Interviewer: The target is a C2 domain-containing protein from Pancrustacea: MLAFVMSSDDFTLGEIHLELTLTKGQLEVVVSSARGLPSAASGQDPDTYVKTYLKEGERRIHKRKTRVTKHSRRPKFNQTLRYGAQDALGRSLLVMVWERQRGFEHNQGIGVAEISLAKLEQGQRPLVGWYRLLPVSSVMRVDSDSGDSTR

The starting minibinder is: MPSLREQLQEQIKAFFAAAARNPRVARRLQRKRAQVGRLASASFADIVAAKERSGGDNDLLRNPEAMAKLREVFRQVGLSDADFDETVRAVQ

How does it sit?

Designer: Every structure and outcome here is a computed prediction, with no binding measured. The binder uses its first two helices. Its Q9, I12, K13 and F44 rest against target F11, while its F16, L29, R33 and V36 gather around target F4. Binder R33, R38 and S41 supply polar contacts.

Interviewer: Would you keep or drop the mutant with R to E at position 38?

Designer: Drop it; predicted binding suffers. The arginine hydrogen-bonds to the backbone of target S39 and forms a salt bridge with target E99. The mutant has no reliable placement, plausibly because two negative charges would meet.

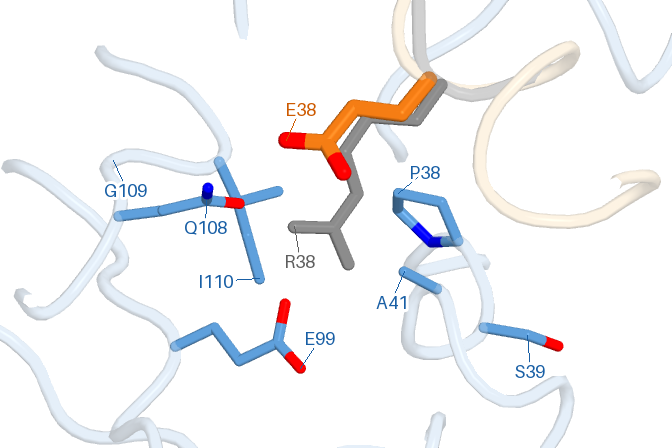
R to E at position 38, overlaid on the parent pose, with the old side chain gray, the new one orange and target residues, including S39 and E99, blue. Throughout, dashed lines are the polar contacts of just the one model drawn; only those that persist from model to model count as bonds in the text.

Interviewer: Does A to I at position 17 leave binding intact?

Designer: No, it is predicted to impair binding. This first-helix alanine only grazes target L2, and with isoleucine the docking becomes uncertain. So slight a contact doesn't explain the loss.

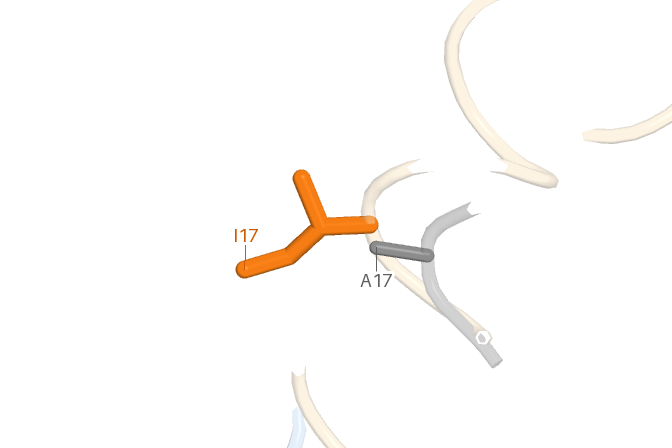
A to I at position 17, with no target residue close enough to draw.

Interviewer: Would A to R at position 40 be preferred over the parent sequence?

Designer: No, the parent is expected to bind better. Its alanine, on the second helix, brushes target M6 and D10. Arginine gives no dependable pose; perhaps a long, charged side chain fits poorly beside the methionine.

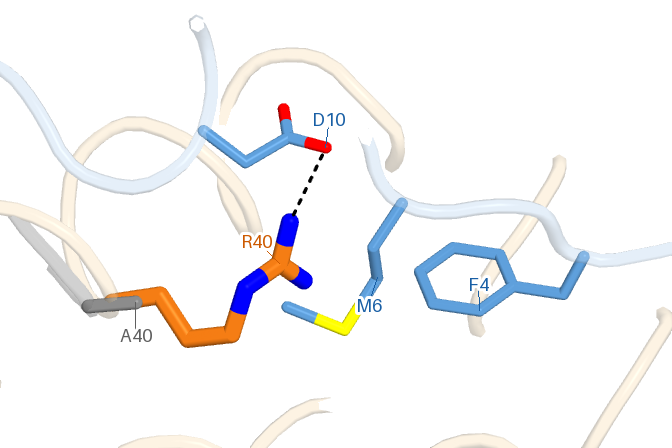
A to R at position 40, with target F4, M6 and D10.

Interviewer: Would F to G at position 16 tighten or loosen the grip?

Designer: Loosen it, the prediction says. The ring lies against target F4 and M6, and without it no clear binding mode emerges. Glycine removes that hydrophobic surface and may also destabilize the helix.

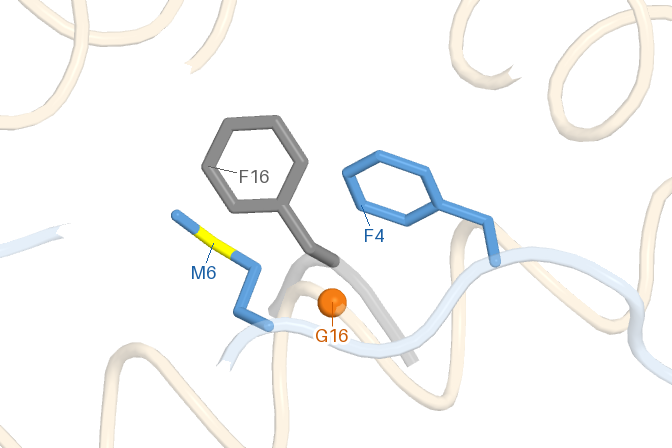
F to G at position 16, overlaid on the parent pose beside target F4 and M6.

Interviewer: Say what S to D at position 41 does to the interaction.

Designer: It loosens the modelled interaction. Serine hydrogen-bonds to the backbone of target D10 and T12 and touches target L13. The mutant cannot be placed with confidence, possibly because target D9 and D10 repel the added acid.

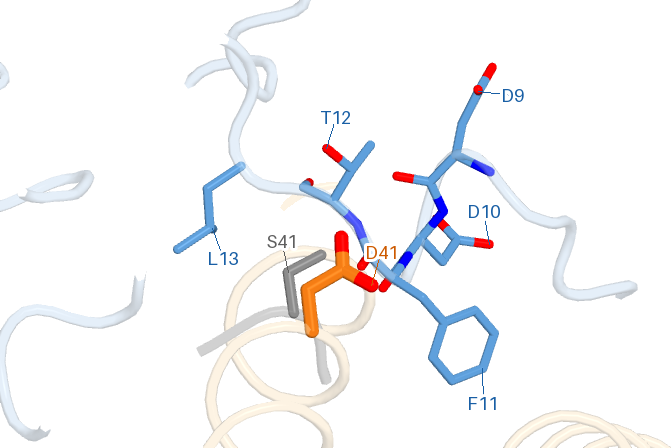
S to D at position 41, overlaid on the parent pose beside target D9 through L13.

Interviewer: Keep or drop A to L at position 40?

Designer: Keep it; predicted binding improves. Where alanine hardly reached the target, leucine nestles against its M6 and F11, and binder S41 gains a hydrogen bond to the backbone of target D9. Given the arginine result, this spot seems to suit hydrophobic bulk. This mutant becomes the parent sequence.

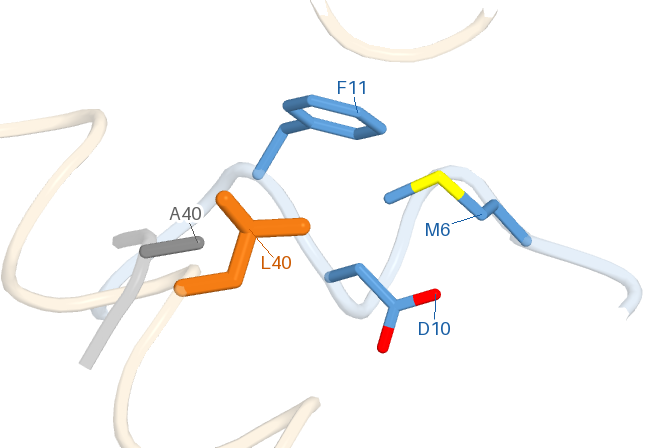
A to L at position 40, with target M6, D10 and F11.

Interviewer: Does R to Y at position 33 leave binding intact?

Designer: No, it severely impairs predicted binding, leaving the pose unresolved. Arginine lies against target F4, hydrogen-bonds to the backbone of target V5 and pairs with target D10. Tyrosine lacks the charge and probably cannot cover all those roles.

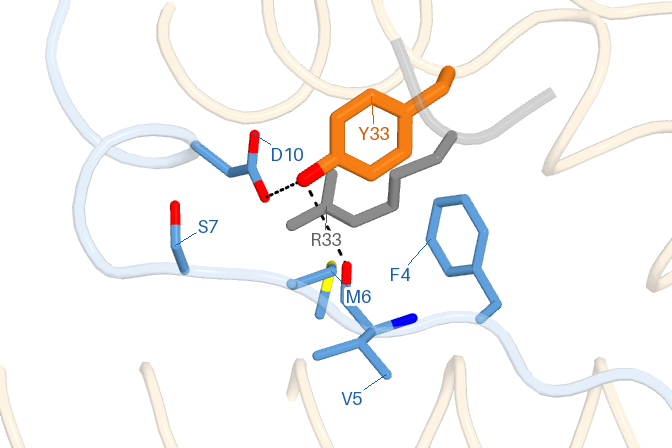
R to Y at position 33, with target F4, V5 and D10.

Interviewer: Would K to M at position 13 be preferred over the parent sequence?

Designer: No; they are expected to bind about equally, so the parent stays. Both side chains touch target M6 and F11, suggesting that lysine's hydrocarbon stretch matters more than its charge. A new contact between binder P23 and target M1 brings no evident benefit.

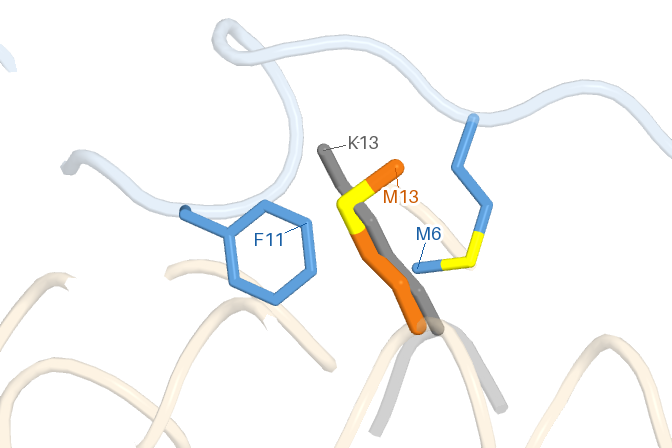
K to M at position 13, with target M6 and F11.

Interviewer: Would I to H at position 12 tighten or loosen the grip?

Designer: Likely neither, by the prediction. Histidine leans on target F11 as isoleucine does, so this contact appears to tolerate either shape. Isoleucine stays.

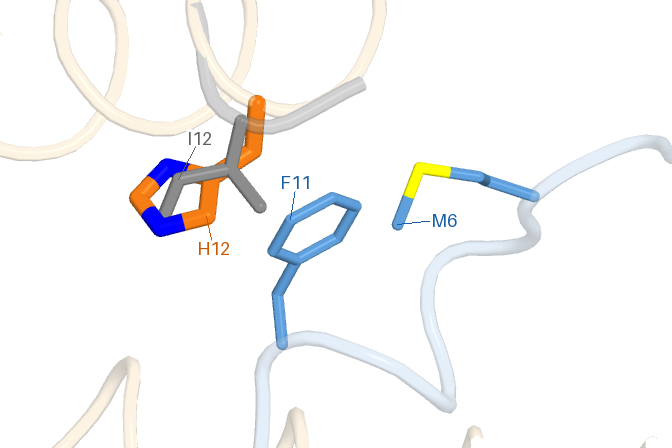
I to H at position 12, with target M6 and F11.

Interviewer: Say what G to K at position 37 does.

Designer: It loosens the computed interaction. Glycine scarcely meets target D10, whereas lysine presses against it and forms a salt bridge. However, binder S41 loses its hydrogen bond to the backbone of target D9. The new charge pair may come at the expense of the neighboring fit.

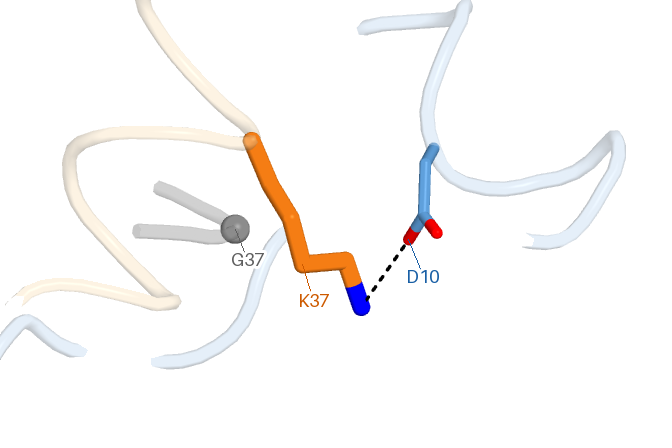
G to K at position 37, with target D10.

Interviewer: Would you keep or drop K to R at position 69?

Designer: Either way; predicted binding hardly shifts. Neither residue makes lasting contact with the target from this third-helix position, and the parent sequence is retained.

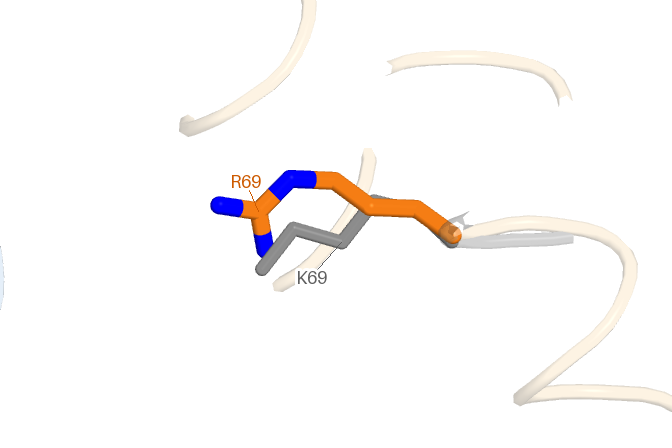
K to R at position 69, with no target residue close enough to draw.

Interviewer: Does S to K at position 41 leave binding intact?

Designer: Yes, and it is predicted to improve it. Lysine gives up serine's contact with target L13 but keeps hydrogen bonds to the target backbone at D9 and T12, adds one at G36, and reaches P38. It also forms a salt bridge with target D9, while binder R38 gains contact with target A40 and A41. Positive charge seems to suit this acidic patch where aspartate did not, despite target R73 nearby. The substitution joins L40 in the parent sequence.

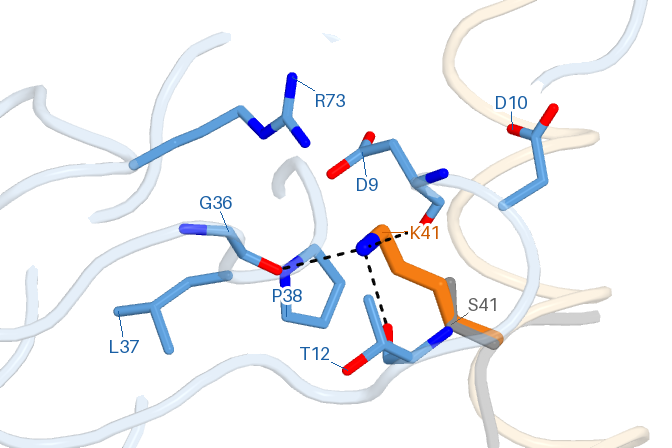
S to K at position 41, with target D9, D10, T12, G36, P38 and R73.

Interviewer: Would A to R at position 20 be preferred over that parent?

Designer: No, the parent is predicted to bind far better. Alanine just skims target F4, and the mutant has no trustworthy pose. There may be too little room for arginine.

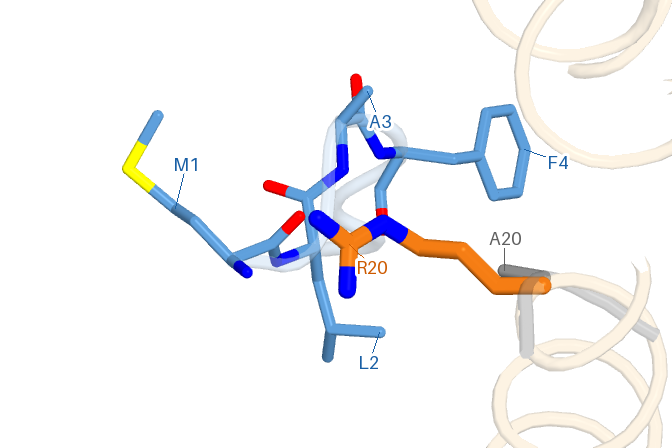
A to R at position 20, overlaid on the parent pose beside target M1 through F4.

Interviewer: Would L to T at position 29 tighten or loosen the grip?

Designer: Loosen it greatly, as modelled. Both residues touch target F4, so the contacts alone don't explain it. The smaller, more polar threonine may cover the ring less well or weaken the second helix.

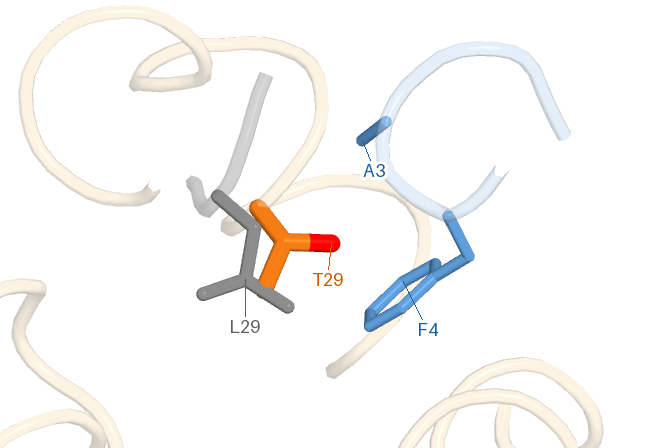
L to T at position 29, with target A3 and F4.

Interviewer: Say what R to S at position 38 does.

Designer: It sharply loosens the predicted interaction. Arginine stretches along the target loop from P38 to A41, while serine only brushes that loop's P38 and S39. Reach therefore seems to matter here, alongside charge.

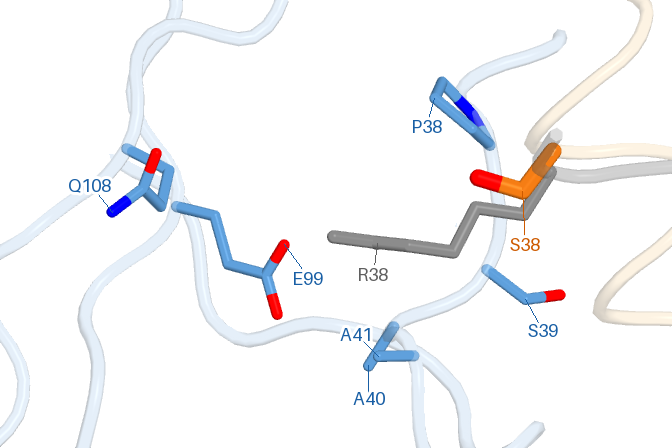
R to S at position 38, with target P38 through A41, E99 and Q108.

Interviewer: Keep or drop A to F at position 42?

Designer: Keep it; predicted binding improves greatly. Alanine hardly reaches target L13, whereas phenylalanine settles against target L13, P38 and I110, apparently filling a hydrophobic hollow. Binder Q35 also gains contact with target S42 and G43, including a backbone hydrogen bond at S42, although binder L40 loses touch with target F11.

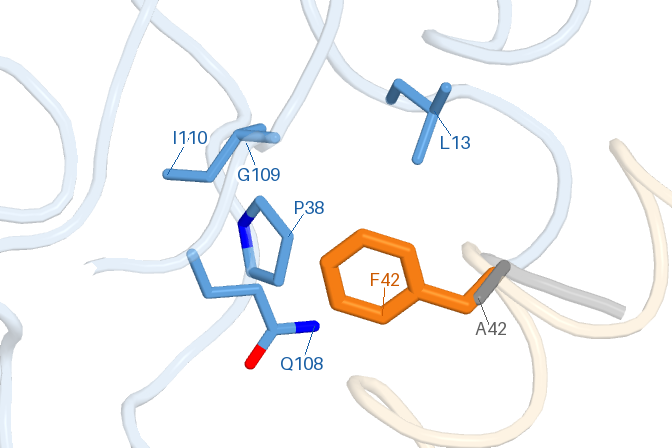
A to F at position 42, with target L13, P38 and I110.

Interviewer: Which design comes out best overall?

Designer: The one carrying L40, K41 and F42. It has a confidently modelled interface and is predicted to bind far better than the start: MPSLREQLQEQIKAFFAAAARNPRVARRLQRKRAQVGRLLKFSFADIVAAKERSGGDNDLLRNPEAMAKLREVFRQVGLSDADFDETVRAVQ

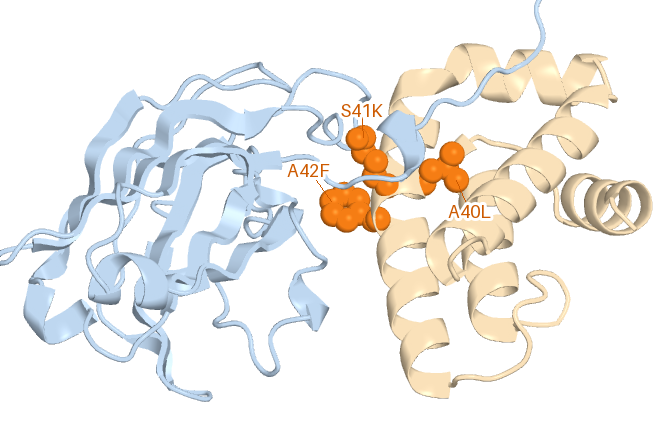
The final complex, with the target pale blue, the binder pale orange and side chains that differ from the start as orange spheres.

Interviewer: What does this target want from a binder?

Designer: The predictions favor sizable hydrophobic side chains at binder positions 16 and 29 around target F4, leucine at 40 against target M6, and phenylalanine at 42 against target L13, P38 and I110. They also favor long, positive side chains that combine packing with hydrogen bonds to the target backbone: binder R33 by target D10, binder K41 by target D9, and binder R38 by target E99. Binder positions 12, 13 and 69 tolerate the substitutions tried.

On the binder, they disfavor acids at 38 and 41, smaller residues at 16, 29 and 38, tyrosine at 33, isoleucine at 17, and arginine at 20 or 40. They also disfavor lysine at 37, where an extra salt bridge still leaves predicted binding weaker.